Mutating a minibinder against a Nostoc histidine kinase

The target was a histidine kinase from Nostoc, possibly just one domain of it. The site lay mainly on two helices, one near each end of the chain, with a hydrophobic center and charged edges.

Target sequence: MTSDIKPIFAILTDEGSAIDWNRLLTEILNAFDCSTGSIHTLDQDSQLLHLKAYQGIPELLLPKMTLIPIGKGMAGVAAERKRPVQICNLQTDESGVARPSAKETKVEGSIAVPLMLNGRLHGILGIAKPVPYEFTPQEEETLIEIGEAISWKIVS

Starting binder, 67 residues: MSERNRERVEELRALSRIVDRIFRSLFKIFSERGEFDDPEVRRAFMRIVLLYLRIMHALKEEIKRLR

Folding the sequences together gives this model.
């Protein structure tokens, strides 16, 4: 069954409105059957990732996610690498990429995708499932393309 | 702003409306078909969306430059 991505692009091509970040995130999560996610935008001056939307994240973790330095955690590493970073099972992961507190989300399969446009980073999209999961190359490519569309809206 | 620039801004705005109308028609057709089983059709849709966003951004930037 293919994901229905059309609602995502209905939001992103709406010229009459500013982005509704929470609604955008909800549609992305629905399209990829994910329970947990976040969107951060990059402040070019501070080089910090600022939380714009989240879903399925315990309140105790929000202070740790509001401002993320490049290089820190899955989001920060994906931002630093300017490439997707995924972990098939966050609960058993020994790579050190995710911060230890991330395990409190109870998610397992996770991916962080940079929002890239013309070689420039504009933010990070993170999504996750409550089961082990490996995102396919096709899913990763679609997420990267969604990230480009988001980046166009950010620079608009 | 010169009269020449004003005329060009009006032309770019007219073009922007045409591009938007064409895109909306294509988007509606893709939405009503509801089917992306063919990977090539799905890829074409994604490319059309990204091209639309790129064109609209470029038109907006050119209008800003002239004003």
């Amino acid at each position: 069954m293919t994901s229905d991505i059309k609602p995502i692009f209905a939001i992103l091509t709406d010229e009459g409105s500013a982005i509704d970040w929470n609604r955008l995130l909800t549609e992305i999560l629905n399209a990829f059957d994910c329970s947990t996610g976040s969107i951060h935008t990059l402040d070019q001056d501070s080089q910090l990732l600022h939380l714009k939307a989240y879903q399925g994240i315990p309140e105790l973790l929000l202070p740790k996610m509001t401002l993320i330095p490049i290089g820190k955690g899955m989001a920060g590493v994906a931002a630093e690498r300017k490439r997707p970073v995924q972990i098939c099972n966050l609960q058993t992961d020994e790579s050190g990429v995710a911060r230890p507190s991330a395990k409190e989300t109870k998610v397992e399969g996770s991916i962080a995708v940079p929002l890239m446009l013309n070689g420039r980073l504009h933010g990070i999209l993170g999504i996750a499932k409550p089961v082990p999961y490996e995102f396919t190359p096709q899913e990763e490519e679609t997420l990267i393309e969604i990230g480009e569309a988001i980046s166009w809206k950010i620079v608009s | 702003m010169s009269e020449r620039n004003r005329e060009r801004v009006e032309e770019l705005r007219a073009l922007s409306r045409i591009v938007d109308r064409i895109f909306r028609s294509l988007f509606k057709i893709f939405s009503e078909r509801g089917e992306f089983d063919d990977p090539e059709v799905r890829r074409a849709f994604m490319r059309i969306v990204l091209l639309y966003l790129r064109i609209m951004h470029a038109l907006k930037e050119e209008i800003k430059r002239l004003r």

All structures and binding effects here were inferred by computation, and none was observed experimentally.

The binder used two helices joined by a loop. The first lay against target Lys6, Phe9 and Thr13, while the second also reached target Glu145, Ala149 and Trp152. Each step mutated only the binder, starting from the best design so far.

Step 1 changed phenylalanine 36 to leucine, arginine 42 to alanine, methionine 46 to leucine and leucine 53 to alanine. Phe36 had touched target Lys6, Arg42 had grazed Ile5, Met46 had covered Ile5, Phe9 and Glu145, and Leu53 had spanned Thr13, Ala149 and Trp152. The result was a large predicted loss, with no reliable bound structure. Shrinking Phe36 and Leu53 may have left gaps in the interface.

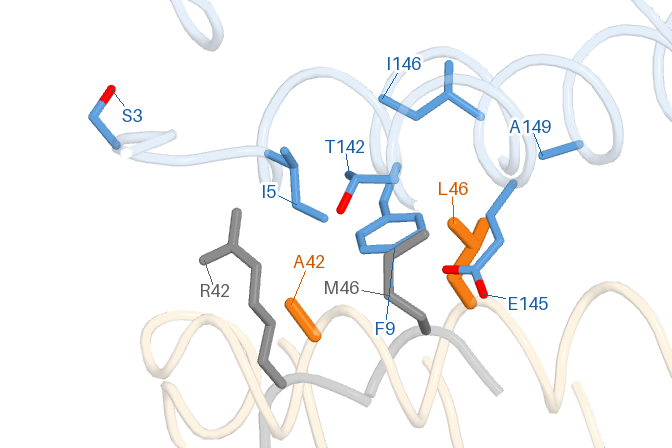
Methionine 46 to leucine and arginine 42 to alanine near target Ile5, Phe9 and Glu145, with old side chains gray, new ones orange and target residues blue. In every panel, a dashed line is a polar contact in that particular model; the text follows the consensus of the predictions, so the two can differ.

Step 2 tried phenylalanine 23 to methionine, phenylalanine 45 to histidine, leucine 50 to phenylalanine and methionine 56 to phenylalanine. These had rested on target Thr13, Phe9, the Glu145 to Ala149 stretch, and Glu15, respectively. The set was predicted to be strongly deleterious, and the binder could not be placed with confidence. A polar histidine beside target Phe9 was one plausible cause.

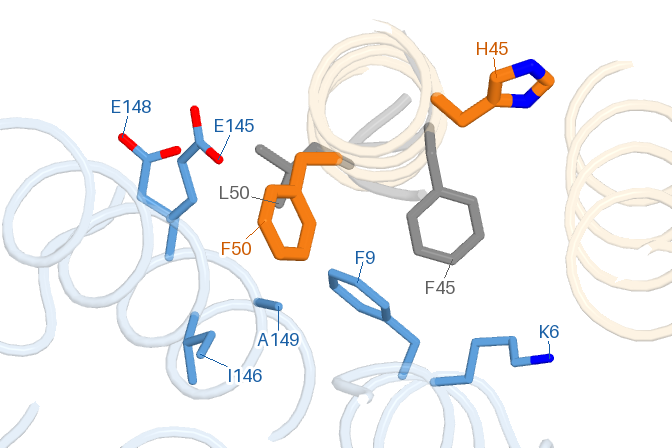
Leucine 50 to phenylalanine and phenylalanine 45 to histidine near target Phe9, Glu145 and Ala149.

Step 3 combined serine 31 to glutamate, beside target Lys6, with methionine 46 to arginine and leucine 53 to valine, at two positions bridging the target helices. A large predicted loss followed, with no dependable binding geometry. Arginine probably brought an unwelcome charge near target Phe9, and valine offered less reach than leucine.

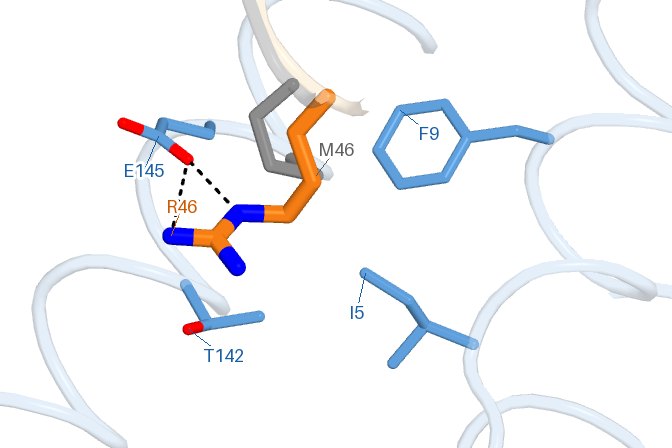
Methionine 46 to arginine near target Ile5, Phe9 and Glu145.

Step 4 made arginine 24 to methionine, phenylalanine 27 to serine and phenylalanine 45 to methionine. Arg24 had hydrogen bonded to target Thr13, and both rings had leaned on target Phe9. The predicted loss was severe and left the binder's placement uncertain, likely because aromatic packing and a polar anchor were removed together.

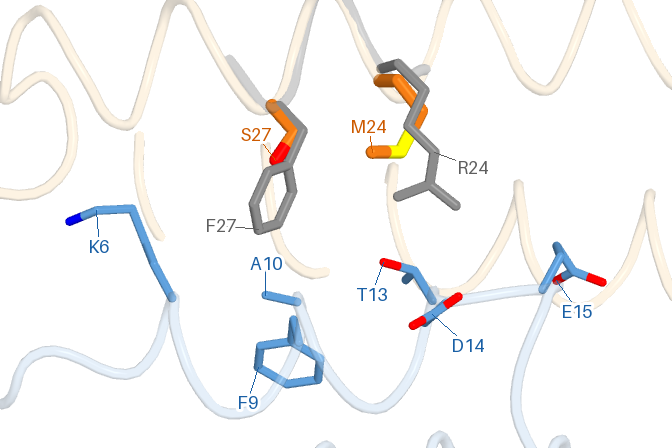
Phenylalanine 27 to serine and arginine 24 to methionine, overlaid on the earlier pose, near target Phe9 and Thr13.

In step 5, the mutations were phenylalanine 23 to tyrosine, leucine 50 to arginine and arginine 54 to lysine. The originals had touched target Thr13, the patch around Ala149, and Trp152, respectively. This was predicted to be deleterious. Tyr23 hydrogen bonded to target Thr13 as binder Arg24 lost one such bond, and Lys54 stayed on target Trp152. Arg50 exchanged packing for a salt bridge to target Glu148, perhaps a poor trade because water weakens exposed charge pairs.

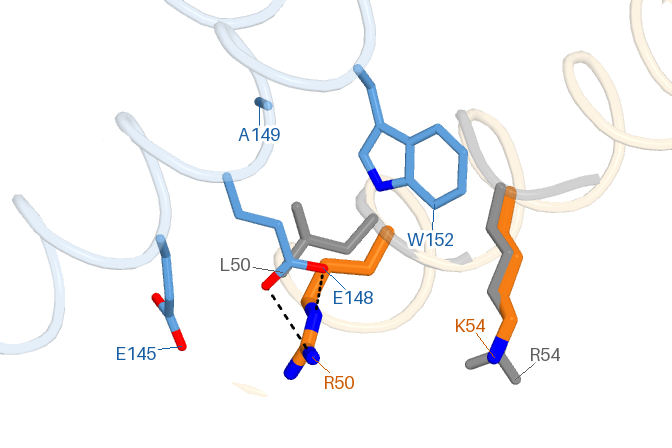
Leucine 50 to arginine and arginine 54 to lysine near target Glu148 and Trp152.

Step 6 introduced arginine 42 to lysine, arginine 43 to serine and phenylalanine 45 to valine. The arginines had only brushed the target, whereas Phe45 had met its Phe9. The outcome was a predicted loss. New hydrogen bonds reached target Thr2 and Glu15, but Val45 made no lasting contact, suggesting it was too short to replace the ring.

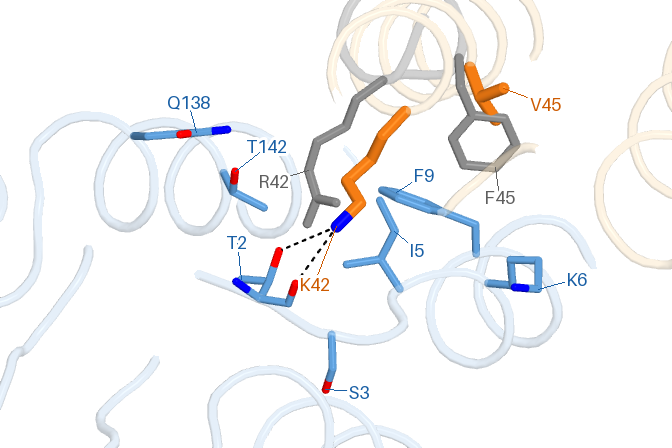
Arginine 42 to lysine and phenylalanine 45 to valine near target Thr2, Ile5 and Phe9.

Step 7 changed phenylalanine 27 to tyrosine, leucine 53 to lysine, arginine 54 to tyrosine and lysine 60 to leucine. Phe27 had contacted target Lys6, Phe9 and Ala10, the middle two had shared target Trp152, and Lys60 had paired with target Glu15. Predicted binding fell sharply, and no convincing complex emerged. Burying a charge at position 53 was a likely contributor.

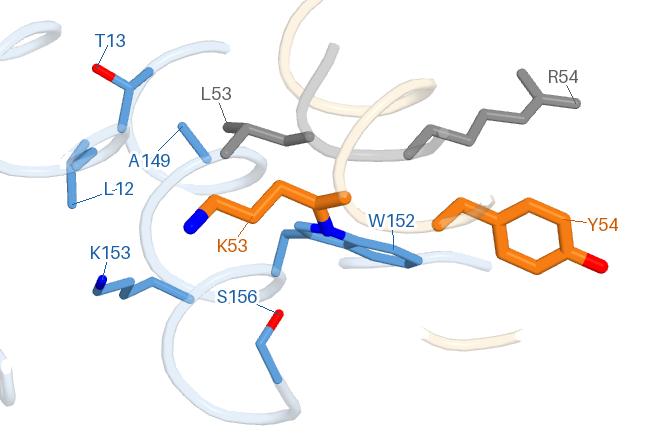
Leucine 53 to lysine and arginine 54 to tyrosine near target Ala149, Trp152 and Lys153.

Step 8 tried aspartate 20 to serine, phenylalanine 30 to leucine and leucine 50 to phenylalanine. The first two had skimmed target Glu15 and Lys6, while Leu50 had covered target Glu145, Glu148 and Ala149. The combination was predicted to be neutral, so the starting design stayed. Ser20 and Leu30 made no steady contacts, and Phe50 kept the leucine's partners while adding target Trp152. That tolerance suggested the ring alone did not explain step 2.

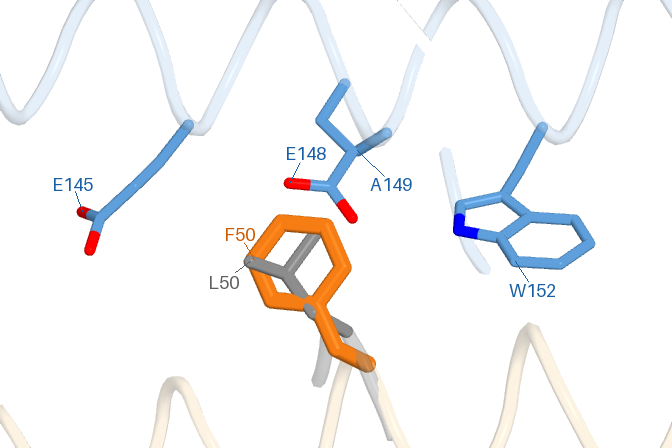
Leucine 50 to phenylalanine near target Glu145, Glu148, Ala149 and Trp152.

Step 9 combined phenylalanine 30 to tryptophan, serine 31 to aspartate, glutamate 35 to leucine and aspartate 37 to serine. Only Ser31 had made a firm contact, with target Lys6. A predicted gain made this the best design so far, and all four were carried forward. Asp31 formed a salt bridge with that lysine, while the other three stayed largely clear of the target. Binder Arg47 also paired with target Glu145. Better charge matching may have helped, though no mutation was tested alone.

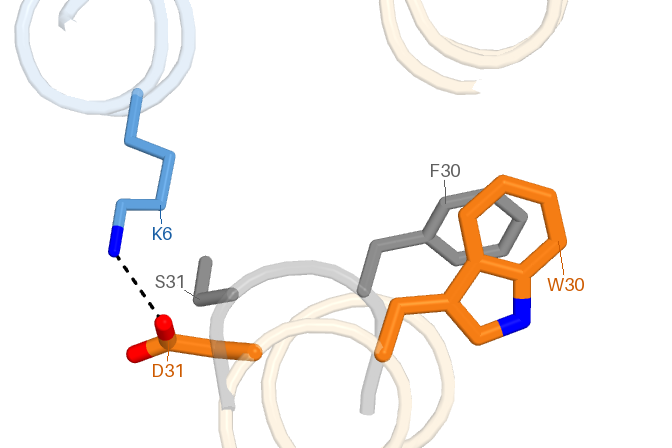
Serine 31 to aspartate and phenylalanine 30 to tryptophan near target Lys6.

Step 10 made arginine 43 to asparagine, leucine 50 to histidine and histidine 57 to phenylalanine. Arg43 had formed a salt bridge with target Glu141, Leu50 had sat over the Ala149 patch, and His57 had touched target Trp152. These were predicted to be highly deleterious, leaving no trustworthy pose. Removing a charge pair while making position 50 more polar could have been responsible.

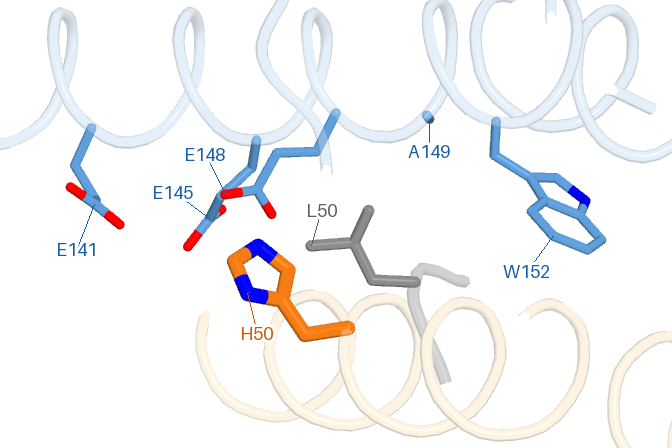
Leucine 50 to histidine near target Glu145, Glu148 and Ala149.

Step 11 introduced aspartate 20 to asparagine, arginine 42 to alanine and leucine 50 to isoleucine. Asp20 had grazed target Glu15, Arg42 had lain on target Thr2 and Ile5, and Leu50 had occupied its usual patch. The result was a predicted gain, and all three were kept. Asn20 hydrogen bonded to target Glu15, although binder Lys60 lost its salt bridge there. Ala42 made only faint contact, Ile50 held target Glu145 and Glu148, and binder Leu53 reached target Lys153. Relief of repulsion between two acids at position 20 was one possible reason.

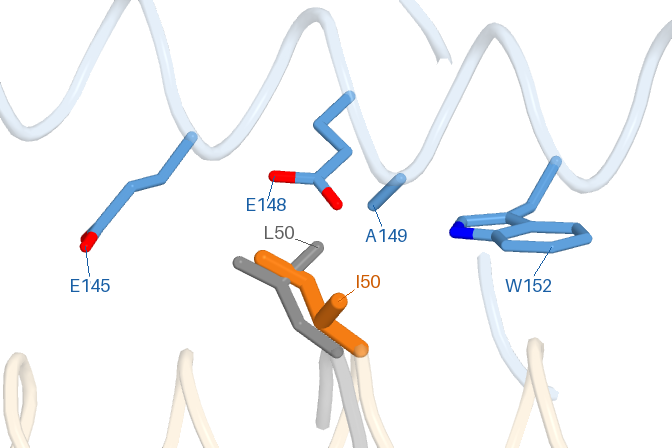
Leucine 50 to isoleucine near target Glu145, Glu148 and Ala149.

Step 12 changed asparagine 20 to alanine, phenylalanine 27 to leucine and arginine 47 to histidine. Their target partners had been Glu15, the Lys6 to Ala10 stretch, and Glu145, respectively. The set was predicted to be deleterious. Ala20 and Leu27 scarcely reached the target, and His47 made a hydrogen bond in place of the salt bridge. Leucine seemed unable to cover the same surface as the ring.

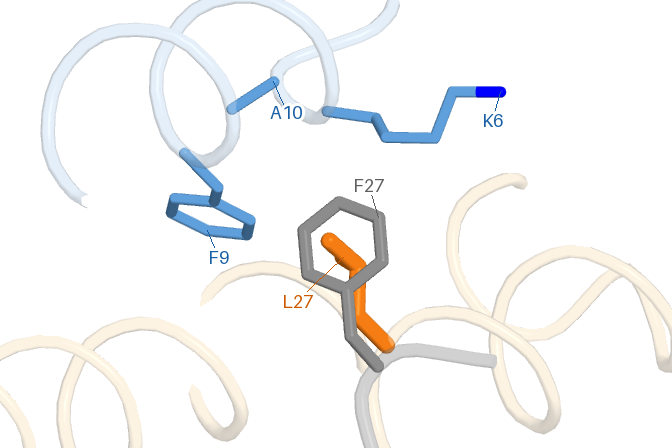
Phenylalanine 27 to leucine near target Lys6, Phe9 and Ala10.

Step 13 tried asparagine 20 to phenylalanine, arginine 24 to methionine, serine 37 to proline and tyrosine 52 to isoleucine. Asn20 had bonded to target Glu15, Arg24 and Tyr52 had flanked target Thr13, and Ser37 had brushed target Ser3. A large predicted loss resulted, without a reliable complex. Stripping polar groups from this edge probably hurt, and proline may have strained the loop.

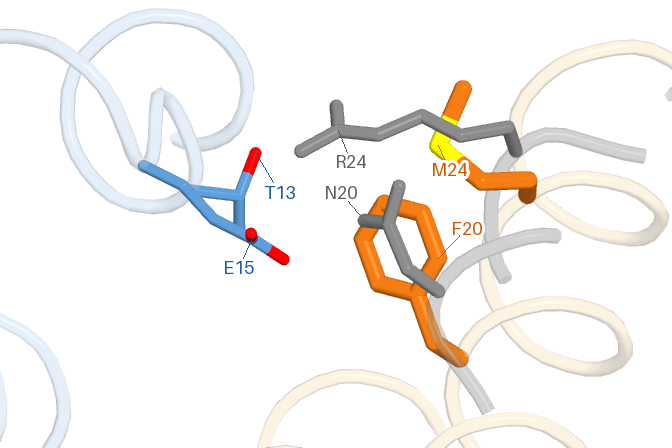
Arginine 24 to methionine and asparagine 20 to phenylalanine near target Thr13 and Glu15.

Step 14 combined phenylalanine 27 to leucine, aspartate 31 to tyrosine and valine 49 to threonine. Together, the originals had covered target Lys6, Phe9, Ala10 and Thr13. The predicted loss was large. Leu27 had no steady contact, Tyr31 swapped the salt bridge for a backbone hydrogen bond to target Lys6, and Thr49 kept only target Phe9. As in step 12, the missing ring was a likely factor.

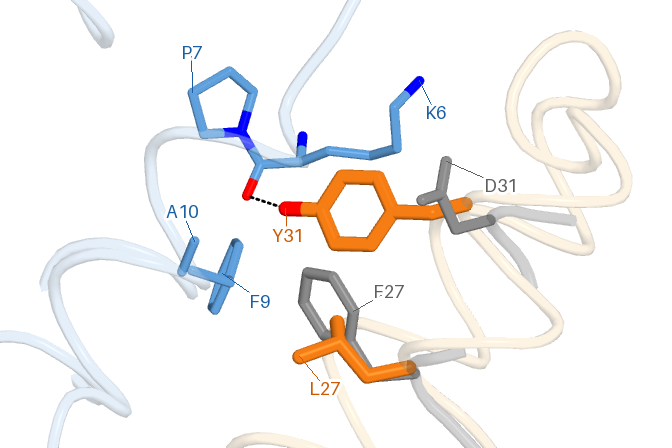
Aspartate 31 to tyrosine and phenylalanine 27 to leucine near target Lys6, Phe9 and Ala10.

Step 15 made arginine 24 to glutamine, proline 39 to isoleucine, valine 49 to serine and arginine 54 to glutamate. Arg24 and Val49 had shared target Thr13, Pro39 had grazed target Met1, and Arg54 had lain on target Trp152. This gave a predicted loss. Ile39 packed against target Met1 and Gln138, and Glu54 stayed on the tryptophan. Neither Gln24 nor Ser49 held target Thr13, which may have outweighed the added contacts.

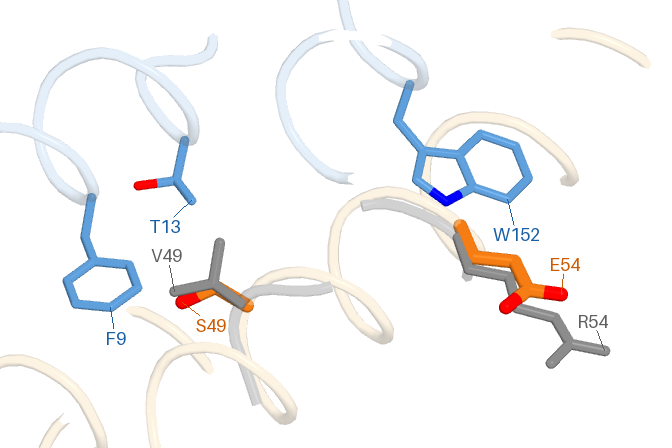
Valine 49 to serine and arginine 54 to glutamate near target Phe9, Thr13 and Trp152.

Step 16 introduced leucine 15 to isoleucine, asparagine 20 to aspartate, aspartate 31 to serine and methionine 46 to leucine. Leu15 had lacked a partner, Asn20 and Asp31 had engaged target Glu15 and Lys6, and Met46 had touched target Phe9, Glu145 and Ile146. Predicted binding was essentially unchanged, and the mutations were not kept. Leu46 preserved the methionine's contacts, but both polar links vanished. The contacts did not explain this tolerance, which cautioned against crediting the earlier gains to those links alone.

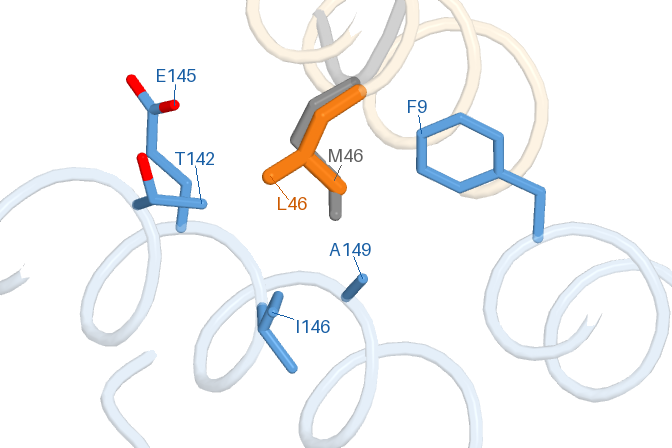
Methionine 46 to leucine near target Phe9, Glu145 and Ile146.

Step 17 changed aspartate 31 to glutamine, phenylalanine 45 to methionine and arginine 47 to lysine, whose target partners had been Lys6, Phe9 and Glu145, respectively. The set was predicted to be strongly deleterious. Lys47 kept its salt bridge, but Gln31 made only glancing contact and Met45 left target Phe9. Binder Phe27 and Phe36 lost contacts too, suggesting that the whole aromatic cluster had loosened.

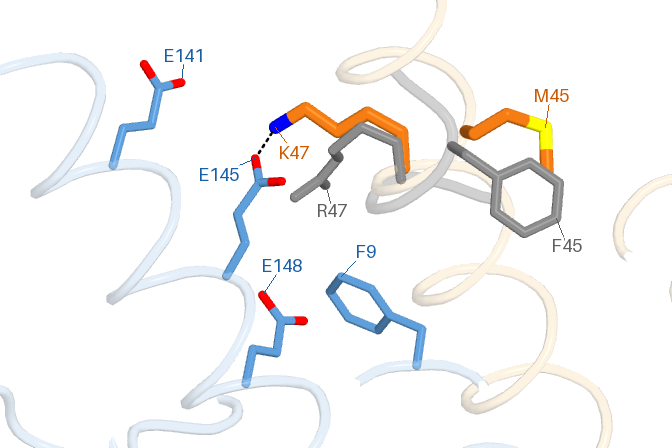
Arginine 47 to lysine and phenylalanine 45 to methionine near target Phe9 and Glu145.

The best design overall came from step 11. It carried Asn20, Trp30, Asp31, Leu35, Ser37, Ala42 and Ile50, with a confidently modelled interface and a predicted gain over the start.

Final sequence: MSERNRERVEELRALSRIVNRIFRSLFKIWDERGLFSDPEVARAFMRIVILYLRIMHALKEEIKRLR

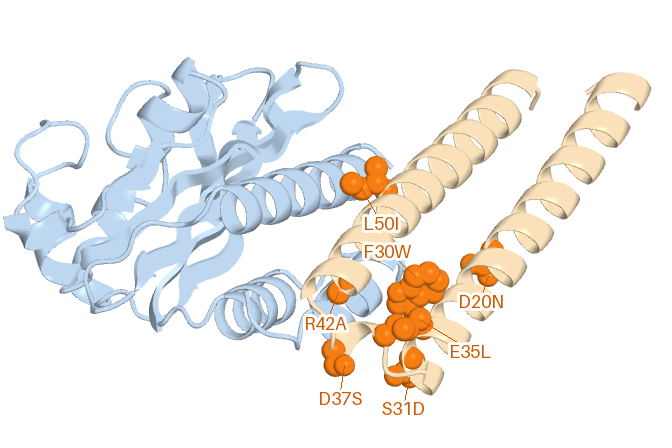
The final complex, with the target pale blue, the binder pale orange and mutated side chains as orange spheres.

The predictions favored a hydrophobic core around target Phe9, built from binder Phe27, Phe36, Phe45 and Val49, with methionine or leucine at 46. Along target Glu145 to Trp152, they favored binder Leu53 and a nonpolar residue at 50, where leucine, isoleucine and phenylalanine all fitted, with binder Arg54 and His57 against the tryptophan.

At the edges, they favored keeping binder Arg24 on the backbone of target Thr13 and a positive residue at 47 facing target Glu145. Binder Asp31 and Asn20 suited target Lys6 and Glu15 but appeared dispensable. Although mutations always came in groups, the predictions argued against replacing the rings at 27 or 45, shrinking Leu53, or putting polar or charged side chains at 46, 49, 50 or 53.